# Mutations in a nanobody designed against a bacterial polymerase nucleotidyl transferase domain-containing protein

Target sequence: MDKAKIETILKELKERLTEIYGEDLIEIVLYGSYARGEASEDSDIDIFVLLKKVKNPFKERQKFAQIVWELSLKNDIVISALPVEYEQFQNKSLPIFCQAREEGVMI

Starting nanobody, numbered sequentially along the chain: QVQLQESGGGLVQPGGSLRLSCAASGSISDYNTMGWYRQPPGKQREWVATIIRGDITIYADSVKGRFAISRDNAKNTVYLQMNDLKPEDTAVYYCNARDFFDQSWGQGTQVTVSS

Here is the predicted structure of the unmutated complex.
Amino acid sequence: MDKAKIETILKELKERLTEIYGEDLIEIVLYGSYARGEASEDSDIDIFVLLKKVKNPFKERQKFAQIVWELSLKNDIVISALPVEYEQFQNKSLPIFCQAREEGVMI
Amino acid sequence: QVQLQESGGGLVQPGGSLRLSCAASGSISDYNTMGWYRQPPGKQREWVATIIRGDITIYADSVKGRFAISRDNAKNTVYLQMNDLKPEDTAVYYCNARDFFDQSWGQGTQVTVSS
Repeated sequence: MDKAKIETILKELKERLTEIYGEDLIEIVLYGSYARGEASEDSDIDIFVLLKKVKNPFKERQKFAQIVWELSLKNDIVISALPVEYEQFQNKSLPIFCQAREEGVMI
Repeated sequence: QVQLQESGGGLVQPGGSLRLSCAASGSISDYNTMGWYRQPPGKQREWVATIIRGDITIYADSVKGRFAISRDNAKNTVYLQMNDLKPEDTAVYYCNARDFFDQSWGQGTQVTVSS
């Protein structure tokens, strides 16, 4: 998938998430193979949804599950979107967060 | 495409401070992110710090607590305040502007930390 198509999809995702979250949405971070420019046709589009607060990640994911499913189906792709509290993203030394901070594309 | 020019590099003793500036030829408020990267001698370029719209900042673990990135939209300038400098901080420092996948890089400024 070329970069222009990914950009279009992710801008639409950010618009839809902004309708749900307003100011609680800090940023959307593209990570993984697409952020590194190593993606193949079968690669997932890996996203962190950075929010001010996340009490229950499972319940939080449910708030936007339909949007993610619709965009994935419409574009014949897989979007993997995970809610993450911004403070944890910035402060935790988990390898995936460290990689996303360094390599990630902010939307 | 914005043009970026770094300044403020130099020779400093360990424990010292420097402030790097990155002047942009256009409005930096239009970019999602501005950042600083560095290339140590004989090593690959590595990420240092990022500033996002709304002045949200993130840092590499190696500089967290010692470096501070900031910007002045009126002056179209991004800064990197570097405190408690160590020999490991020796590198050419590059400014970066990013709008999604589109990146602009400066020419770099040398920072040397030696006793």

All structures and binding effects described here come from computation, not measurement.

## I28D

Binder Ile28, in CDR1, had no stable contact with the target. Evaluation of I28D suggested essentially unchanged binding. Asp28 made no lasting contact either, so the added charge probably lay too far from the target to matter. The starting design remained the parent sequence.

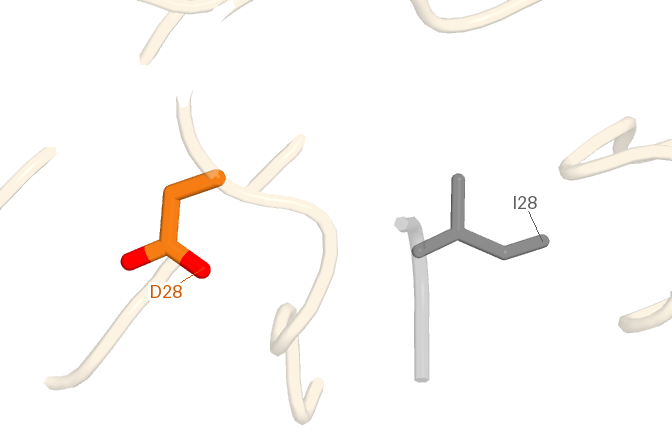
I28D, with the old binder overlaid on the new pose: old side chains are gray, new ones orange and target residues blue, though none lies close enough to appear here. In every panel, a dashed line is a polar contact in that particular model; the description keeps to bonds found in a majority of the models.

## T57R/F100W

The backbone of binder Thr57 (CDR2) hydrogen-bonded to target Tyr86 and Gln90, while binder Phe100 (CDR3) packed against target Glu7 and Ile107. For T57R/F100W, the predicted consequence was weaker binding. No reliable pose emerged, and either larger side chain could have been responsible. Both mutations were discarded.

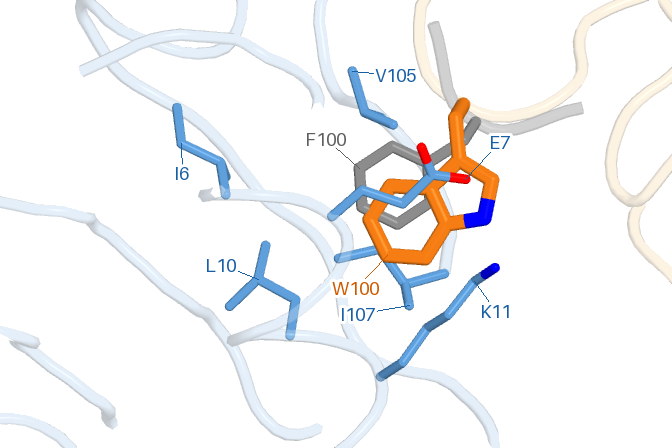
F100W beside target Ile6, Glu7, Leu10, Val105 and Ile107.

## Y59F/F100L

Binder Tyr59 (CDR2) only grazed target Arg101, and binder Phe100 lay against target Glu7 and Ile107. With Y59F/F100L made, the binder was expected to grip far more loosely than the parent sequence. Its placement became uncertain. Losing the ring at position 100 may have cost packing, but the missing hydroxyl at 59 could also have contributed. Neither mutation was kept.

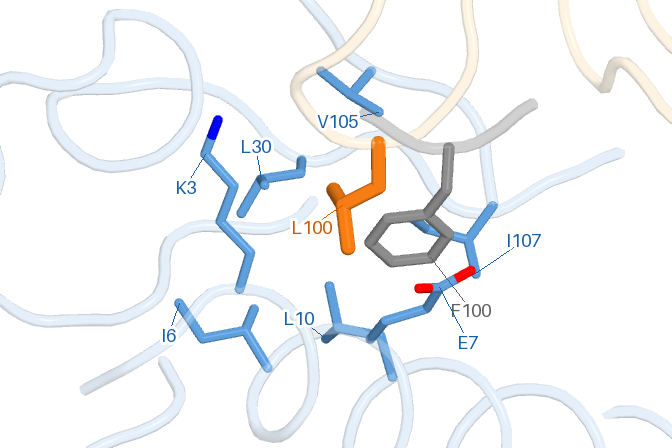
F100L with target Ile6, Glu7, Leu10, Val105 and Ile107.

## R53V/F101T

Binder Arg53 (CDR2) had no persistent contact, whereas binder Phe101 (CDR3) packed against target Lys3, Ile6, Leu30 and Val105. Modelling R53V/F101T suggested poorer binding, and the design was dropped. The complex could not be modelled with confidence. A small, polar threonine would plausibly leave this largely hydrophobic patch unfilled, although its effect was not separated from that of R53V.

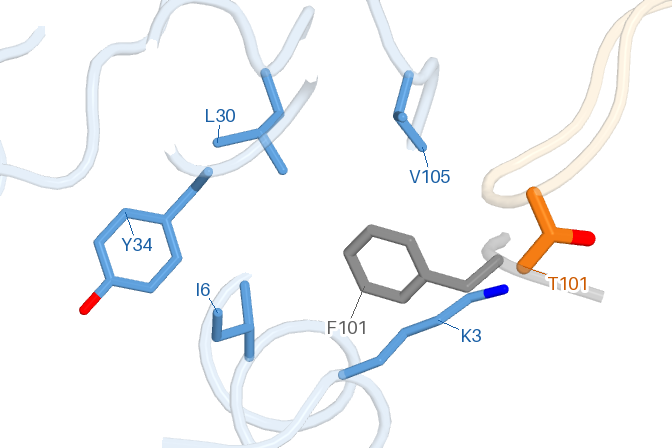
F101T among target Lys3, Ile6, Leu30, Tyr34 and Val105.

## I58L

Binder Ile58, in CDR2, packed against target Arg101. The computed effect of I58L was improved binding. Leu58 retained that contact and also reached target Phe89 and Gln90. Leucine branches one carbon farther from the backbone than isoleucine, which probably placed its nonpolar bulk better against these helical residues. This design became the parent sequence.

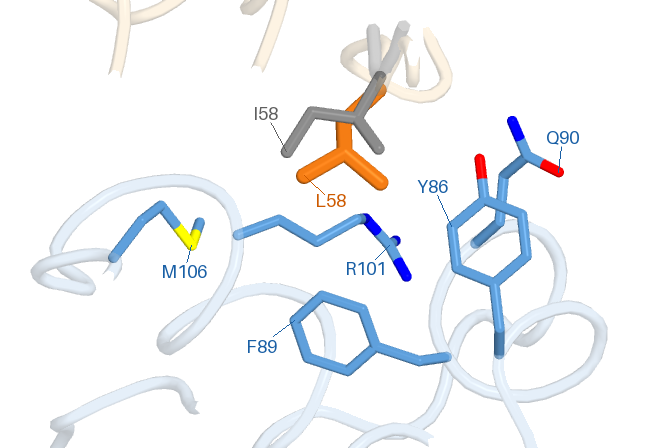
I58L facing target Tyr86, Phe89, Gln90, Arg101 and Met106.

## I52R

Binder Ile52, in CDR2, rested on target Met106. Once I52R was introduced, the predicted grip was much looser than that of the parent sequence. No dependable pose was obtained. A long, charged side chain was probably a poor replacement for a compact hydrophobic one against methionine, and Ile52 was retained.

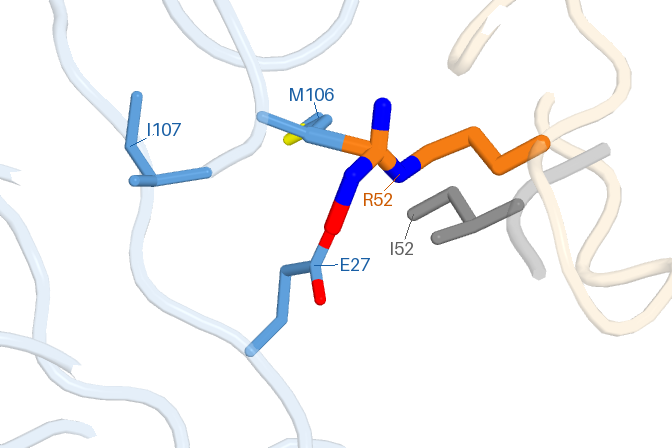
I52R near target Glu27, Met106 and Ile107.

## L58G

Binder Leu58 contacted target Phe89, Gln90 and Arg101. Assessment of L58G pointed to far poorer binding. The binder had no well-defined position on the target. Glycine removes the side chain and loosens the backbone, either of which could have undermined this part of the interface. The mutation was rejected.

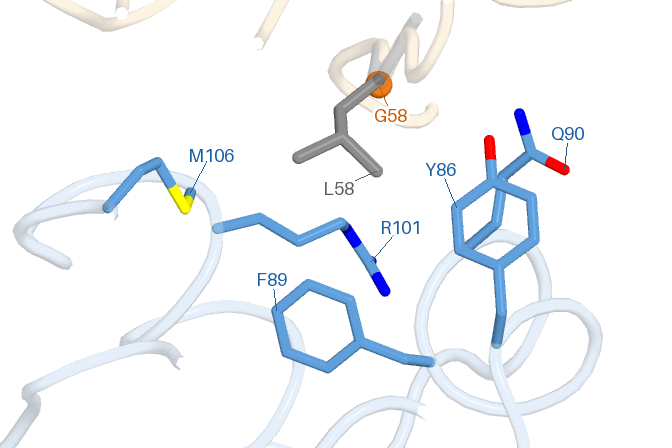
L58G, with the variant overlaid on the earlier design's pose, beside target Tyr86, Phe89, Gln90, Arg101 and Met106.

## L58V

L58V shortened the same binder side chain, which lay against target Phe89, Gln90 and Arg101. The predicted result was a large loss of binding, and Leu58 stayed. The pose was again unreliable. Valine is hydrophobic but shorter than leucine or isoleucine, suggesting that this site required reach as well as nonpolar character.

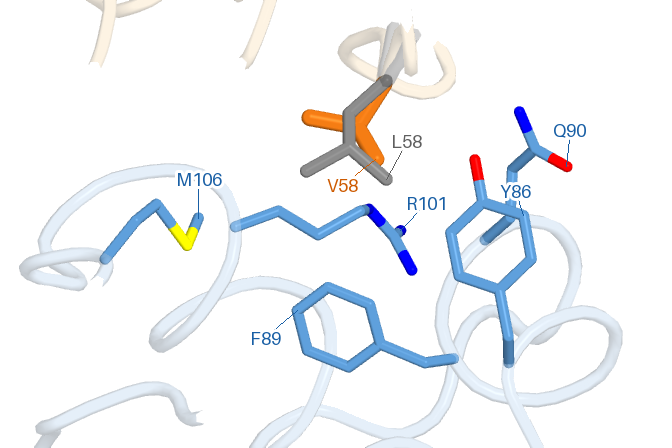
L58V opposite target Phe89, Gln90 and Arg101.

## F101Y

F101Y added a hydroxyl to the binder ring that packed against target Lys3, Leu30 and Val105. The resulting binder was expected to hold the target far more loosely than the parent sequence did. It could not be placed with confidence. A polar group at the tip of the ring may have been crowded, or buried without a partner, among nonpolar side chains. The mutation was not adopted.

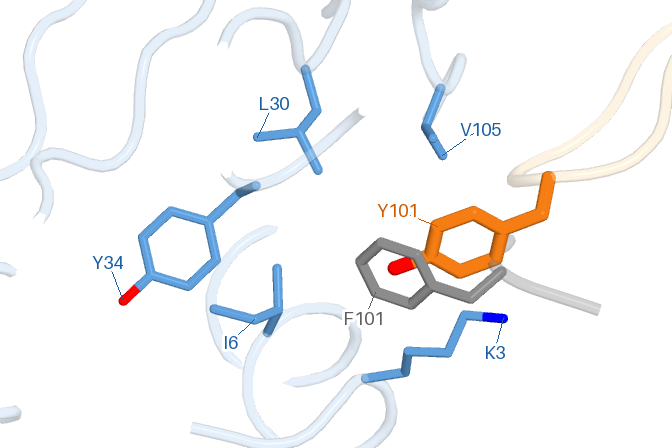
F101Y with target Lys3, Ile6, Leu30, Tyr34 and Val105.

## R98Y

Binder Arg98, in CDR3, made only marginal contact with target Glu103, Gly104 and Val105. Modelling R98Y indicated much poorer binding, so it was set aside. Tyr98 hydrogen-bonded to the backbone of target Gly104 and packed against Val105, and binder Ile52 reached target Glu27. However, binder Phe100 lost target Val105, and binder Thr57 lost its backbone hydrogen bond to target Gln90. The new ring may have displaced more useful interactions, though these contacts did not fully explain so large a decline.

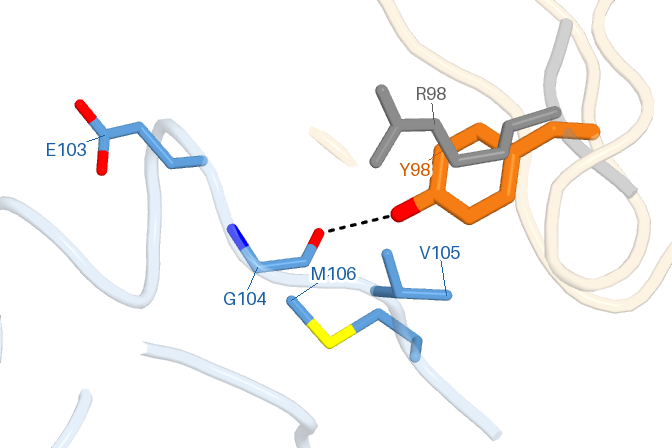
R98Y alongside target Glu103, Gly104, Val105 and Met106.

## Y59R

Binder Tyr59 lay at the edge of the interface, just brushing target Arg101. For Y59R, the predicted consequence was stronger binding. Arg59 packed against target Gln90 and hydrogen-bonded to it through both backbone and side chain, also bonding to target Asn91. Binder Lys64 gave up its bond to the Gln90 backbone and its proximity to target Arg101, and binder Phe100 lost target Leu10.

Arginine's length and hydrogen-bond donors probably suited this amide-rich helix end well enough to offset the nearby positive charge of target Arg101. Y59R joined I58L in the parent sequence.

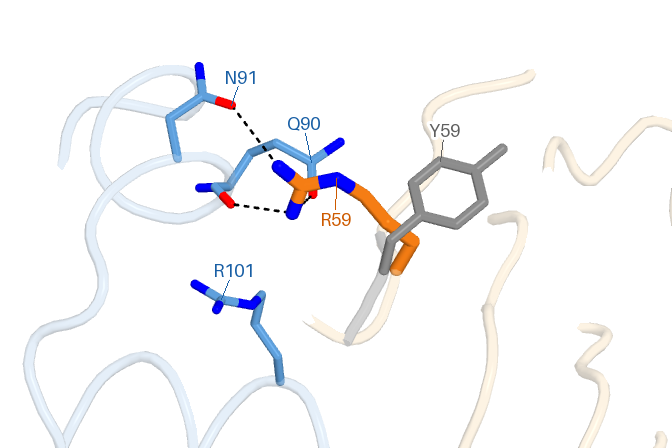
Y59R next to target Gln90, Asn91 and Arg101.

## L58Y/R59Q

Binder Leu58 packed against target Phe89, Gln90 and Arg101, and binder Arg59 hydrogen-bonded to target Gln90 and Asn91. With L58Y/R59Q in place, the modelled grip was far weaker than that of the parent sequence. No trustworthy pose resulted. Tyrosine may have fitted poorly, or the shorter glutamine may have failed to sustain the hydrogen bonds. Both mutations were dropped.

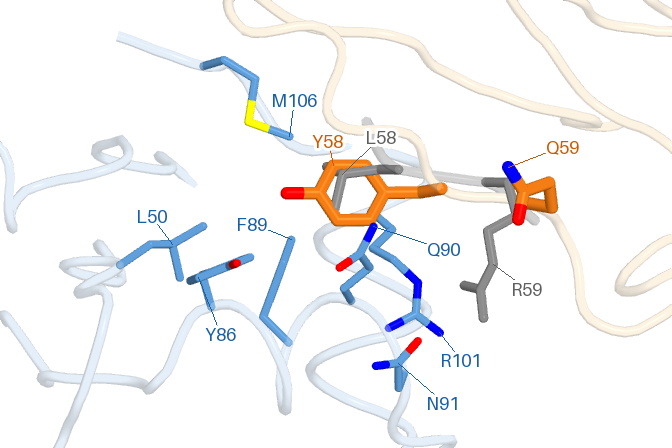
L58Y/R59Q with target Tyr86, Phe89, Gln90, Asn91 and Arg101.

## I56F/F101W

Binder Ile56 (CDR2) packed against target Ile26 and Tyr86, and binder Phe101 against target Lys3, Leu30 and Val105. Evaluation of I56F/F101W suggested better binding. Phe56 kept both partners and added target Lys52. Trp101 packed against target Lys3, Ile6 and Leu30 and hydrogen-bonded to the Lys3 backbone. Binder Ile52 gained target Ile26, while binder Phe100 exchanged target Lys11 for Leu10 and Val105.

The larger rings probably covered their patches more fully, and the indole NH, unlike a tyrosine hydroxyl, may have been well placed to find a partner. Neither mutation could be credited alone, and both entered the parent sequence.

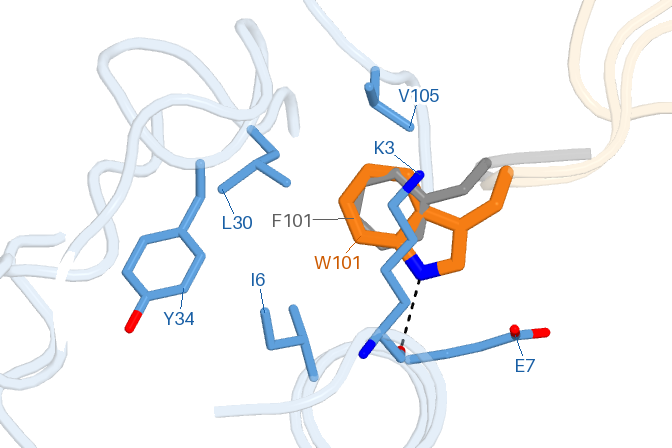
F101W among target Lys3, Ile6, Glu7, Leu30, Tyr34 and Val105.

## F100R

Binder Phe100 packed against target Glu7, Leu10, Val105 and Ile107. The computed effect of F100R was a large drop in binding. Arg100 formed a salt bridge with target Glu7 and a backbone-to-backbone hydrogen bond with Met106, but sat near the like charge of target Lys11.

The pose also shifted. Binder Trp47 moved from target Arg101 to Tyr86, Glu87 and Gln90, binder Thr33 left target Met106, and binder Asn32 lost its bond to the target Ile107 backbone. A salt bridge apparently could not replace the hydrophobic anchor, and Phe100 was retained.

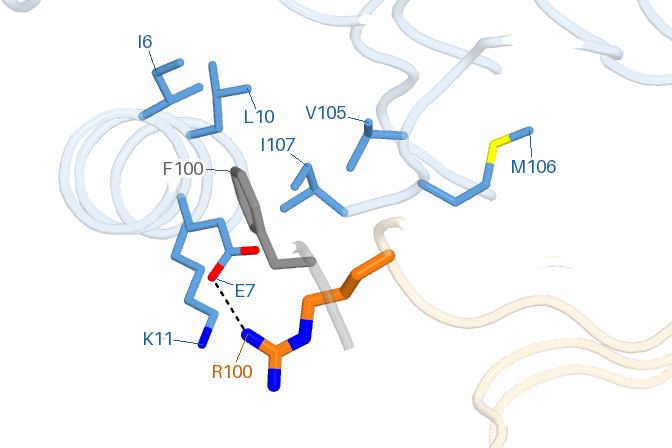
F100R near target Glu7, Leu10, Lys11, Val105, Met106 and Ile107.

## F56Q

Binder Phe56 lay against target Ile26, Lys52 and Tyr86. Once F56Q was made, the binder was expected to grip more loosely than the parent sequence. Gln56 still touched target Ile26 and Tyr86 but not Lys52, and binder Ile52 lost target Ile26. A flexible amide probably covered these largely nonpolar surfaces less well than a ring. Phe56 was kept.

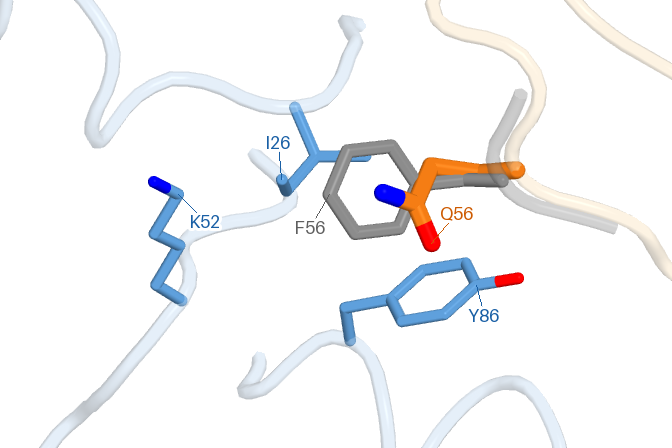
F56Q beside target Ile26, Lys52 and Tyr86.

## L58Y

L58Y, now made alone, replaced the binder leucine that contacted target Phe89, Gln90 and Arg101. Modelling suggested poorer binding, and the parent sequence stood. Tyr58 extended the packing to target Tyr86 and Met106. Binder Asn32 switched its hydrogen bond from the backbone of target Ile107 to that of Met106, binder Ile52 moved from target Ile26 to Glu27, and binder Phe56 lost target Lys52. The contacts offered no clear explanation, although the hydroxyl may have been partly buried without a partner.

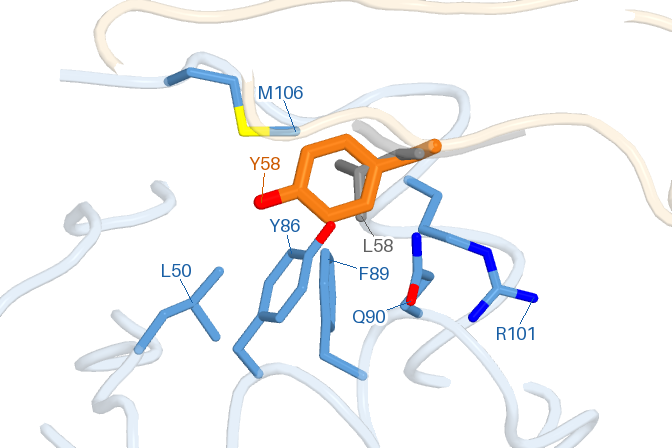
L58Y with target Leu50, Tyr86, Phe89, Gln90, Arg101 and Met106.

## T57N/L58W

Binder Thr57 hydrogen-bonded through its backbone to target Tyr86 and Gln90, and binder Leu58 packed against target Phe89, Gln90 and Arg101. For T57N/L58W, the predicted consequence was improved binding. Asn57 preserved the backbone bonds. Trp58 packed against target Tyr86, Phe89, Gln90, Arg101 and Met106 and hydrogen-bonded to the Arg101 backbone.

Binder Asn32 gained a bond to the target Met106 backbone, and binder Ile52 moved from target Ile26 to Glu27. Binder Phe56 lost target Lys52, and binder Arg53 no longer lay near the like charge of target Lys14. Tryptophan reached the same residues as tyrosine had, so its satisfied indole NH may have made the difference, but a contribution from T57N could not be excluded. Both mutations were carried forward.

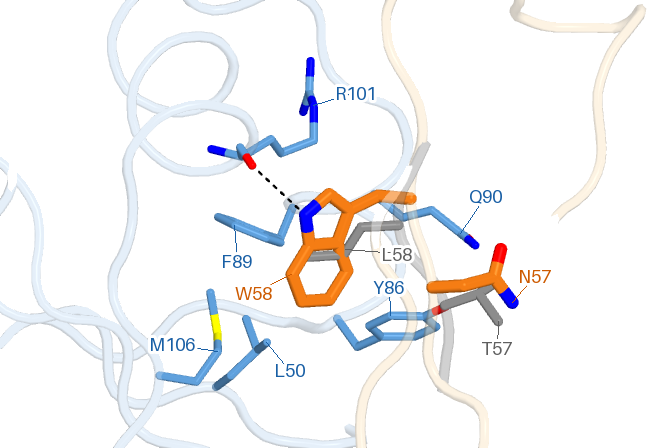
T57N/L58W facing target Tyr86, Phe89, Gln90, Arg101 and Met106.

## N32S/F56I

Binder Asn32 (CDR1) hydrogen-bonded to the backbone of target Met106 and Ile107 and packed against Met106. Binder Phe56 contacted target Ile26 and Tyr86. With N32S/F56I made, the predicted grip was far looser than that of the parent sequence. Ser32 kept only the bond to target Met106, while Ile56 touched the same residues as Phe56. Serine's shorter reach and the loss of the ring could each have contributed, and neither mutation was retained.

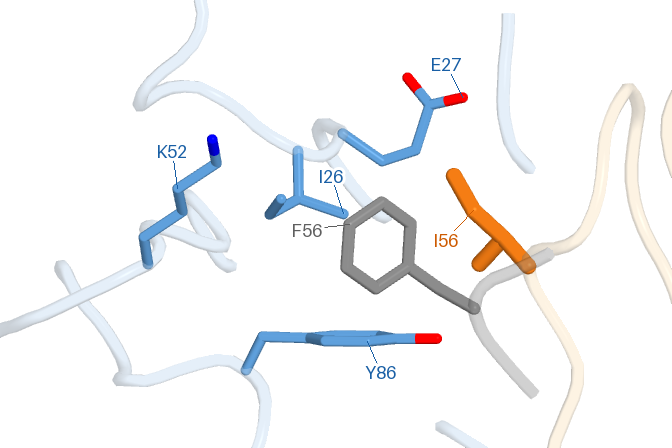
F56I near target Ile26, Glu27, Lys52 and Tyr86.

## Final design and interface preferences

The best design carried I56F/T57N/I58W/Y59R/F101W. It was predicted to bind far better than the starting nanobody, with a confidently modelled interface.

Final sequence: QVQLQESGGGLVQPGGSLRLSCAASGSISDYNTMGWYRQPPGKQREWVATIIRGDFNWRADSVKGRFAISRDNAKNTVYLQMNDLKPEDTAVYYCNARDFWDQSWGQGTQVTVSS

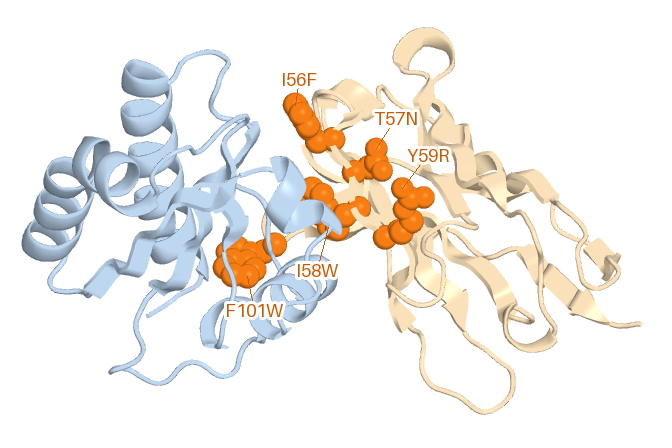
The whole final complex, with the target in pale blue, the binder in pale orange and side chains that differ from the start as orange spheres.

The predictions favored aromatic anchors on two patches of the target. In CDR3, binder Phe100 covered target Ile6, Glu7, Leu10, Val105 and Ile107, while binder Trp101 lay against target Lys3, Ile6, Leu30 and Val105. In CDR2, binder Phe56 covered target Ile26 and Tyr86, and binder position 58 called for a long hydrophobic side chain reaching target Phe89, Gln90 and Arg101. Leucine served there, and tryptophan accompanied by Asn57 did better. Both introduced tryptophans combined packing with a hydrogen bond to the target backbone, although each was tested only alongside another mutation.

Around these anchors, the models favored compact hydrophobic Ile52 against target Met106, supported by binder Thr33, with framework Trp47 against target Arg101 and Glu102. Hydrogen bonds ran from binder Asn32 to the target Met106 and Ile107 backbone, from the backbone of binder position 57 to target Tyr86 and Gln90, and from binder Lys64 to the target Asn91 backbone. Arginine was preferred to tyrosine at binder position 59, although its bonds to target Gln90 and Asn91 were not among the main contacts of the final model.

The predictions disfavored arginine at binder positions 52 and 100, glutamine at 56, glycine or valine at 58, and tyrosine at 58, 98 or 101. Additional contacts, even a salt bridge, did not ensure better predicted binding, particularly when they came at the expense of existing hydrophobic packing.